An isoleucine on a leucine-rich helix, flanked by charged side chains, marks the binding site on the addiction module toxin RelE from Bdellovibrionales. The binder is a 116-residue nanobody, numbered sequentially rather than by an antibody scheme. All structures and outcomes here are computed, not measured.

Target sequence: MRRIFIYSPLILKRLAEFAEPEDKARQIENELLNNPESGDVVPATGGVRKFRLPDEGRGKGKRGGIRVFFLDLPHVEKIHLLYLLRKGESTDLAADEKKLLRDLVLILKRESKP

Starting nanobody: QVQLQESGGGLVQAGGSLRLSCAASGNIDRFLFMGWYRQAPGKEREFVAGIYRDGTAYADSVKGRFTISRDNAKNTVYLQMNSLKPEDTAVYYCAALDQETLRAYWGQGTQVTVSS

The two are predicted to dock like this:
Amino acid sequence: MRRIFIYSPLILKRLAEFAEPEDKARQIENELLNNPESGDVVPATGGVRKFRLPDEGRGKGKRGGIRVFFLDLPHVEKIHLLYLLRKGESTDLAADEKKLLRDLVLILKRESKP
Amino acid sequence: QVQLQESGGGLVQAGGSLRLSCAASGNIDRFLFMGWYRQAPGKEREFVAGIYRDGTAYADSVKGRFTISRDNAKNTVYLQMNSLKPEDTAVYYCAALDQETLRAYWGQGTQVTVSS
Repeated sequence: MRRIFIYSPLILKRLAEFAEPEDKARQIENELLNNPESGDVVPATGGVRKFRLPDEGRGKGKRGGIRVFFLDLPHVEKIHLLYLLRKGESTDLAADEKKLLRDLVLILKRESKP
Repeated sequence: QVQLQESGGGLVQAGGSLRLSCAASGNIDRFLFMGWYRQAPGKEREFVAGIYRDGTAYADSVKGRFTISRDNAKNTVYLQMNSLKPEDTAVYYCAALDQETLRAYWGQGTQVTVSS
């Protein structure tokens, strides 16, 4: 499977907080290339999904890893990486946040037209 | 702590133009998405226009008449409204999605009234 990964300015800023940002990005991309339908659908957002990056290699950590929010547009072979939550950060999306994310998705879908 | 302040609303004749401004109290780079919404009396709040990076989207009812734009140096998002119709009469709200918390922030609204 082939995808072009498009990083939001936000997720680039969050990735830069890791000791090895390029390794973290590669880990995210590999997980999504293996299973782009992984994780939970975020309801009422027009197709945003979230998944947890596995806590492999560290094995002994508590629950939770990073959570990655993304939009897969398979018809144009693009995955938009939108946002990243780190361990211990928690966000419950209310109706207003989901509505704004849905309107963001509208922009991204319009950009994927020829 | 984030505050959004709309301005530029008012009374205008049909066919006229208005430019709405939404000034943020902080650096608008903190927002993943910014948009304009409107609510007419007795109706639900509806999407008007949104901006993310250089991409934009519009509701069908305003496409071709309204333009959203952003000035990062002024921490302001604009809505240029041309060829206004009485159906555009509503309170217009600026909204933003915070990139750090994913919380939605809303301005207080600015009234736009289009008379025939």

In the starting model, binder Phe33 (CDR1), Tyr52 (CDR2) and Leu97 (CDR3) cover a hydrophobic stripe formed by target Leu100, Leu101, Leu104, Ile107 and Leu108. The binder's framework Tyr37 hydrogen-bonds to target Asp103.

## Variant 1

The G55T/L102V variant shows essentially unchanged predicted binding. In CDR2, Thr55 hydrogen-bonds to target Glu111, as the glycine backbone did, and adds packing against that residue and Ile107. In CDR3, Val102 meets target Tyr83 and Leu93 just as leucine did. Contacts with target Lys99 and Leu106 are lost elsewhere, and the starting design is kept.

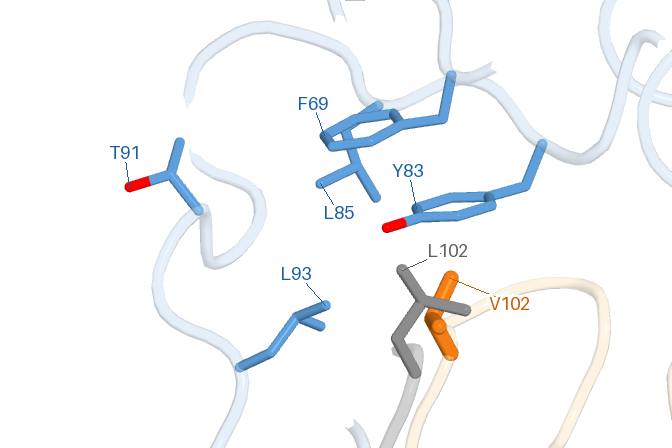
L102V near target Tyr83 and Leu93, with the old side chain gray, the new one orange and target residues blue. Throughout, dashed lines are the polar contacts of just the one model drawn; only those that persist from model to model count as bonds in the text.

## Variant 2

I51S is computed to be inconsequential. This CDR2 position only grazes target Ile107 with either side chain, which may explain why its hydrophobic bulk is dispensable.

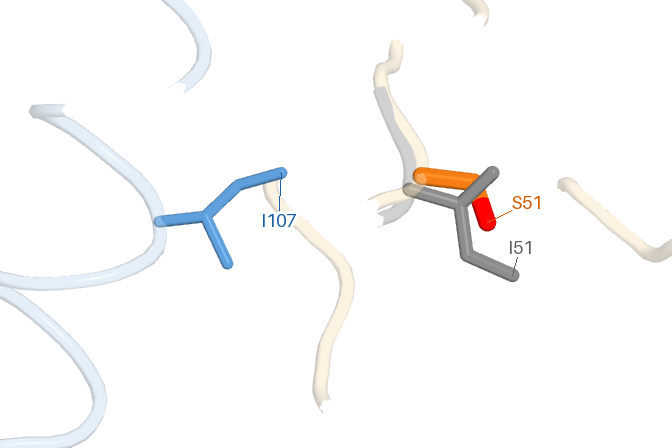
I51S beside target Ile107.

## Variant 3

For I51F/R103K/A104R, the predicted verdict is strongly unfavorable. No reliable complex emerges. Binder Ile51 and Arg103 had only marginal contacts, whereas Ala104 in CDR3 sat against target Asp96 and Glu97, with a backbone hydrogen bond to the latter. Arginine may be too large there despite its complementary charge, although its effect is not isolated.

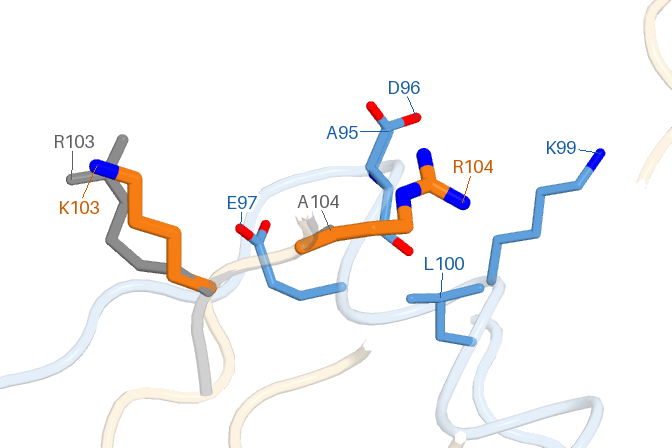
A104R and R103K laid onto the earlier pose, near target Asp96 and Glu97.

## Variant 4

The A104Y substitution sharply reduces predicted affinity. This mutation alone leaves the nanobody without a credible placement, suggesting that the space alanine occupies against target Asp96 and Glu97 cannot take a bulky ring.

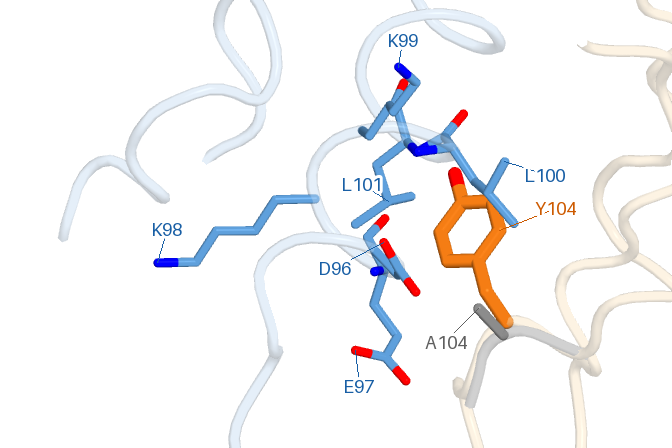
A104Y superimposed on the earlier pose, near target Asp96, Glu97 and Leu100.

## Variant 5

F33L/G50D/T101L seems to hurt modelled binding severely. The binding mode becomes uncertain. Binder Phe33 had spanned target Leu100, Asp103, Leu104 and Ile107, with binder Gly50 just reaching that isoleucine and Thr101 making no stable contact. Either losing the ring or placing a charge beside the hydrophobic stripe could be responsible.

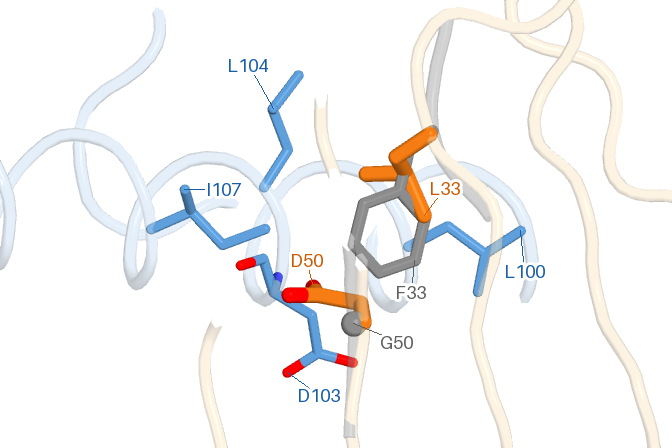
F33L and G50D laid onto the earlier pose, with target Leu100, Asp103, Leu104 and Ile107.

## Variant 6

I51D/R53W/A96F leaves the predicted stability of the complex about the same. Binder Arg53 rested on target Pro9, and tryptophan extends this to Ser8, Leu82, Leu104 and Leu108. Binder Asp51 and Phe96 make little or no contact. Binder Phe33 and Phe47 both lose their packing against target Asp103, possibly offsetting the wider coverage.

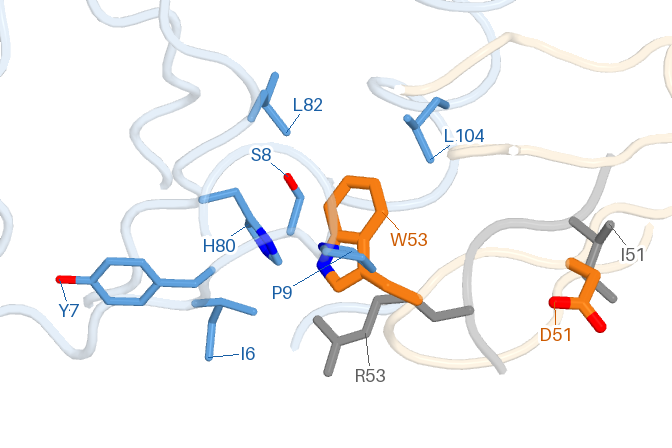
R53W and I51D, with target Ser8, Pro9, Leu82 and Leu104.

## Variant 7

The A57D/A104R variant shows far poorer predicted binding. No dependable structure results. Aspartate brings a charge where binder Ala57 lay against target Leu106 and Ile107, and arginine again adds bulk near target Asp96 and Glu97. Either could be disruptive.

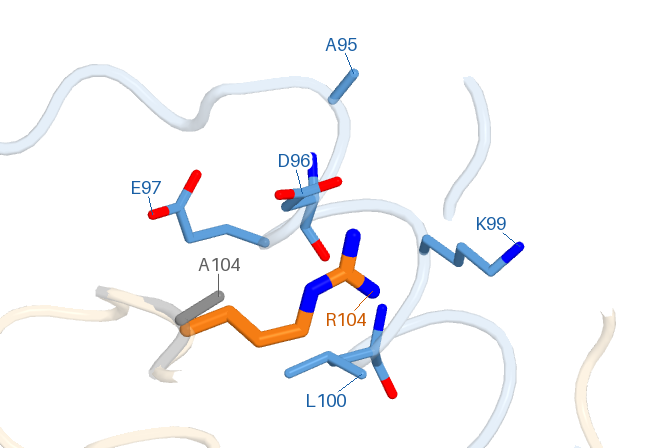
A104R placed on the earlier pose, near target Asp96 and Glu97.

## Variant 8

G50T is computed to be highly detrimental. Binder Gly50 only brushes target Ile107, yet with threonine the complex cannot be modelled with confidence. The absence of a side chain probably leaves room for the target helix, which also fits the G50D result.

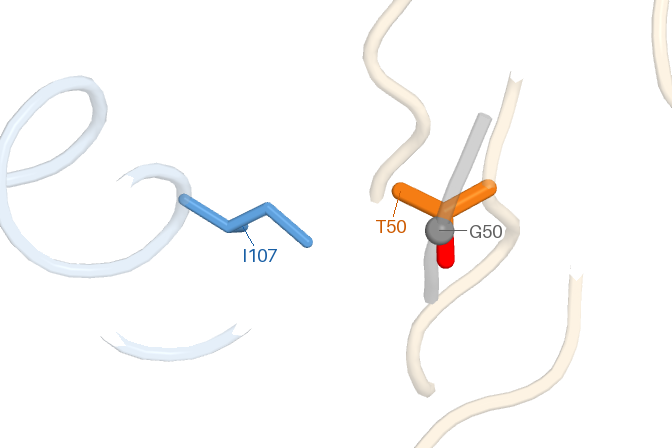
G50T beside target Ile107.

## Variant 9

For Y52I/Y58L/R103K, the predicted verdict is neutral. Binder Ile52 retains tyrosine's contacts with target Leu104, Ile107 and Leu108, and binder Lys103 stays peripheral. Binder Leu58 gains a backbone hydrogen bond to target Arg110, while the one from binder Gly55 to target Glu111 disappears. The starting design remains the best so far.

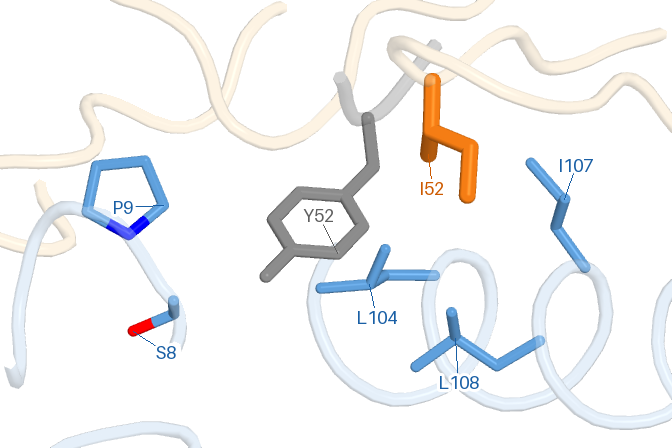
Y52I against target Leu104, Ile107 and Leu108.

## Variant 10

The L32F substitution enhances predicted affinity. Both side chains at this CDR1 position lie against target Leu104. The larger ring may fill the hydrophobic surface better, but no new contact explains the gain. L32F is carried forward.

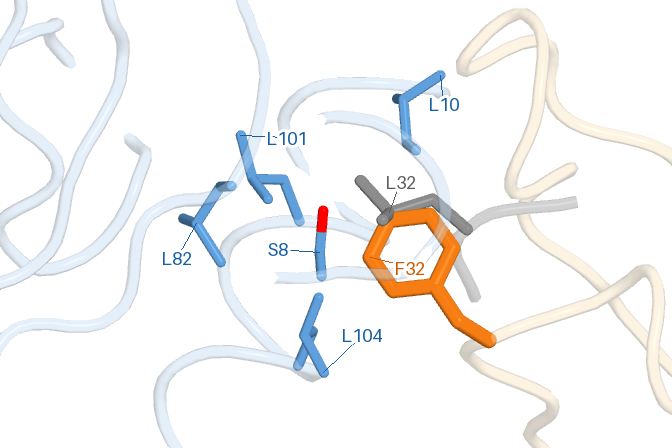
L32F near target Leu10, Leu101 and Leu104.

## Variant 11

G55K/Q99E/E100G seems to help modelled binding. Binder Lys55 packs against target Ile107 and Glu111, which glycine scarcely reached in the L32F design; its long, positively tipped chain plausibly suits that pair. Binder Glu99 adds target Ser8 to glutamine's contact with Pro9. Binder Gly100 gives up a salt bridge to target Lys13. The contributions cannot be separated, and all three mutations are kept.

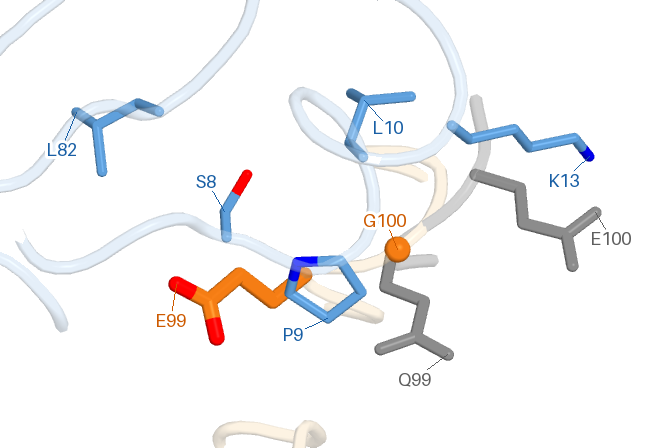
Q99E and E100G near target Ser8, Pro9 and Lys13.

## Variant 12

Y52I greatly destabilizes the predicted complex. Isoleucine still meets target Leu104, Ile107 and Leu108, but contacts around target Ser8, Pro9 and Leu10 rearrange, without clearly explaining so large a loss. The same mutation was tolerated in variant 9, so its effect appears to depend on the surrounding sequence.

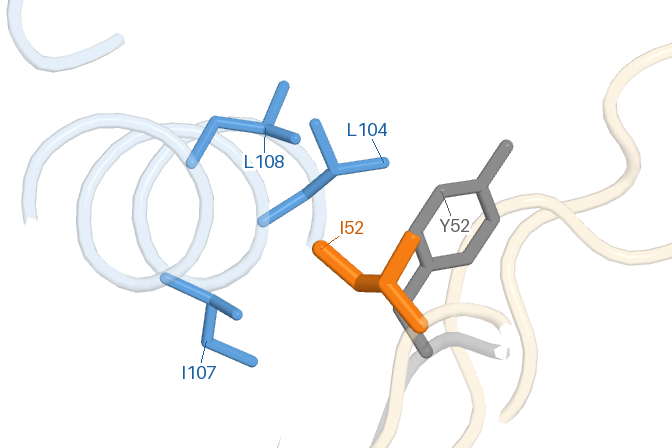
Y52I facing target Leu104, Ile107 and Leu108.

## Variant 13

The F33Y/T101S variant shows better predicted binding. Binder Tyr33 preserves the ring's contacts with target Leu100, Asp103, Leu104 and Ile107, while binder Ser101, like threonine, only skims target Leu10. The added hydroxyl may suit the stripe's polar edge, though the unchanged contacts do not establish this. Both mutations join the best design so far.

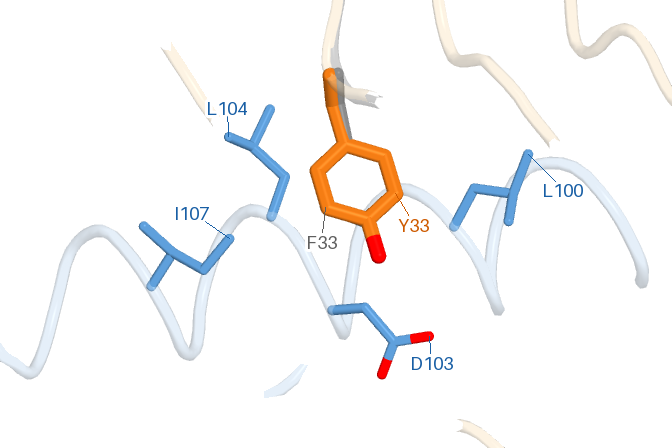
F33Y against target Leu100, Asp103, Leu104 and Ile107.

## Variant 14

I51Y/A95V/S101I is computed to be strongly detrimental. Binder Val95 touches target Leu100 as alanine did, and binder positions 51 and 101 make little or no contact. Packing against target Glu97, Leu101 and Asp103 is lost elsewhere, so the added bulk may displace neighboring binder residues.

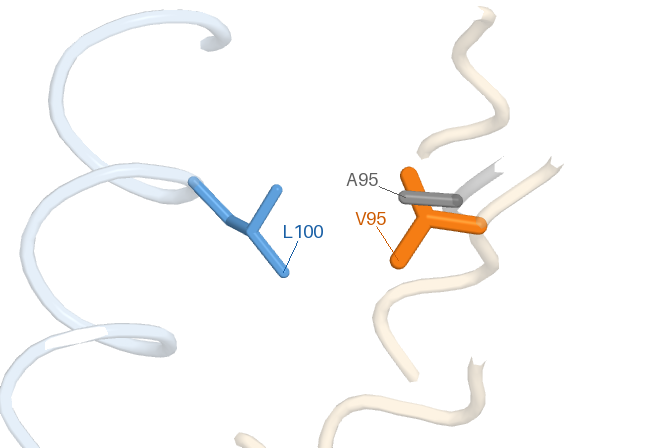
A95V beside target Leu100.

## Variant 15

For R30S/A104P, the predicted verdict is very unfavorable. Binder position 30 has no lasting contact before or after. Binder Pro104 adds target Asp96 to alanine's contact with Glu97, while binder Leu102 leaves target Leu10. These modest changes do not account for the size of the drop.

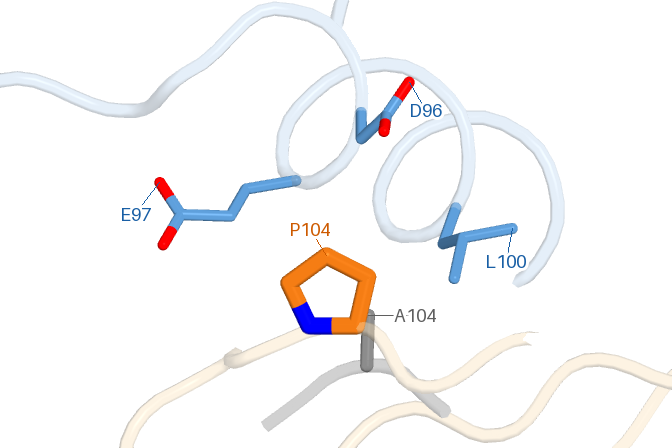
A104P near target Asp96, Glu97 and Leu100.

## Variant 16

The Y33H/E99F/G100S substitutions greatly reduce predicted affinity. Binder His33 keeps target Leu100 and Leu104 but loses Asp103 and Ile107. Binder Phe99 trades target Pro9 for Leu82 and Leu104, and binder Ser100 remains marginal. Reduced coverage of the helix is a plausible cause, although it is not isolated.

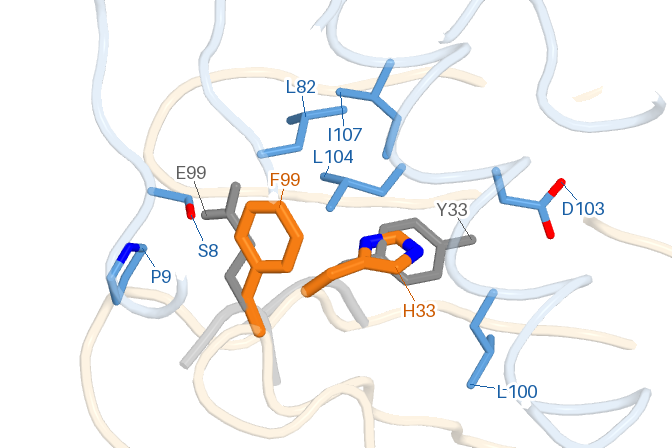
E99F and Y33H, with target Ser8, Leu82, Leu100 and Leu104.

## Variant 17

Y58S/R103S/A104P seems to help modelled binding. The nanobody shifts on the target. Binder Ser58 forms a backbone hydrogen bond to target Arg110 where tyrosine had no steady contact. Binder Ser103 loses arginine's slight contact with target Glu97, and binder Pro104 rests on target Leu100 instead of Glu97. Binder Phe32 now reaches target Pro9 and Leu10. Given variant 15, proline may suit only this shifted arrangement. All three mutations are retained.

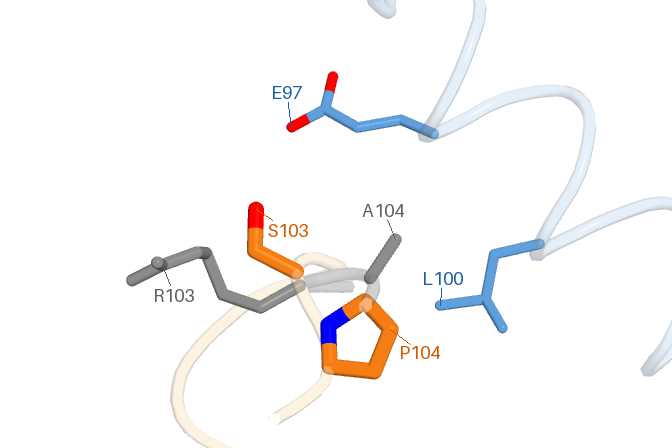
A104P and R103S near target Glu97 and Leu100.

## The resulting design

The best design overall is variant 17, which carries L32F/F33Y/G55K/Y58S/Q99E/E100G/T101S/R103S/A104P and is predicted to bind far better than the start, with a confidently modelled interface.

Final sequence: QVQLQESGGGLVQAGGSLRLSCAASGNIDRFFYMGWYRQAPGKEREFVAGIYRDKTASADSVKGRFTISRDNAKNTVYLQMNSLKPEDTAVYYCAALDEGSLSPYWGQGTQVTVSS

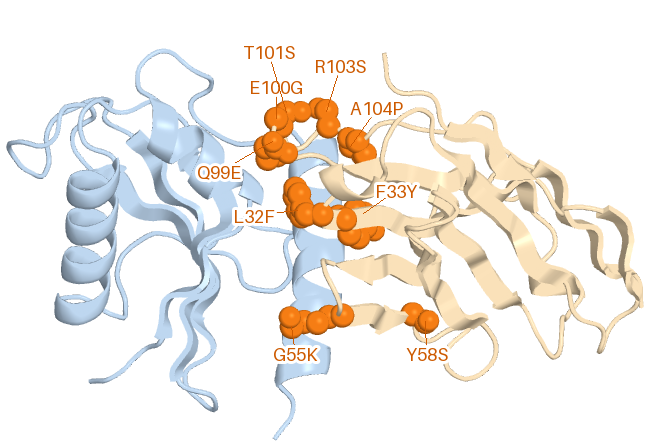
The final complex, with the target pale blue, the binder pale orange and side chains that differ from the start as orange spheres.

The predictions favor aromatic coverage of the target's hydrophobic helix: tyrosines at binder positions 33 and 52 over target Leu100, Leu104, Ile107 and Leu108. Binder Leu97 and Leu102 extend the nonpolar surface, and phenylalanine is preferred to leucine at binder position 32, which ends up against target Pro9 and Leu10.

Around this core, the favored design supplies polar partners. Binder Tyr37 hydrogen-bonds to target Asp103, binder Glu44 pairs with target Lys99, and binder Lys55 lies against target Glu111. Target Arg110 takes a salt bridge from binder Asp60 and a backbone hydrogen bond from binder Ser58.

The predictions also favor glycine at binder position 50 and a compact residue at 104, either alanine or, with suitable accompanying mutations, proline. They disfavor bulk at these two positions and, less certainly, smaller side chains at 33 and 52. Extra contacts alone do not reliably improve predicted binding.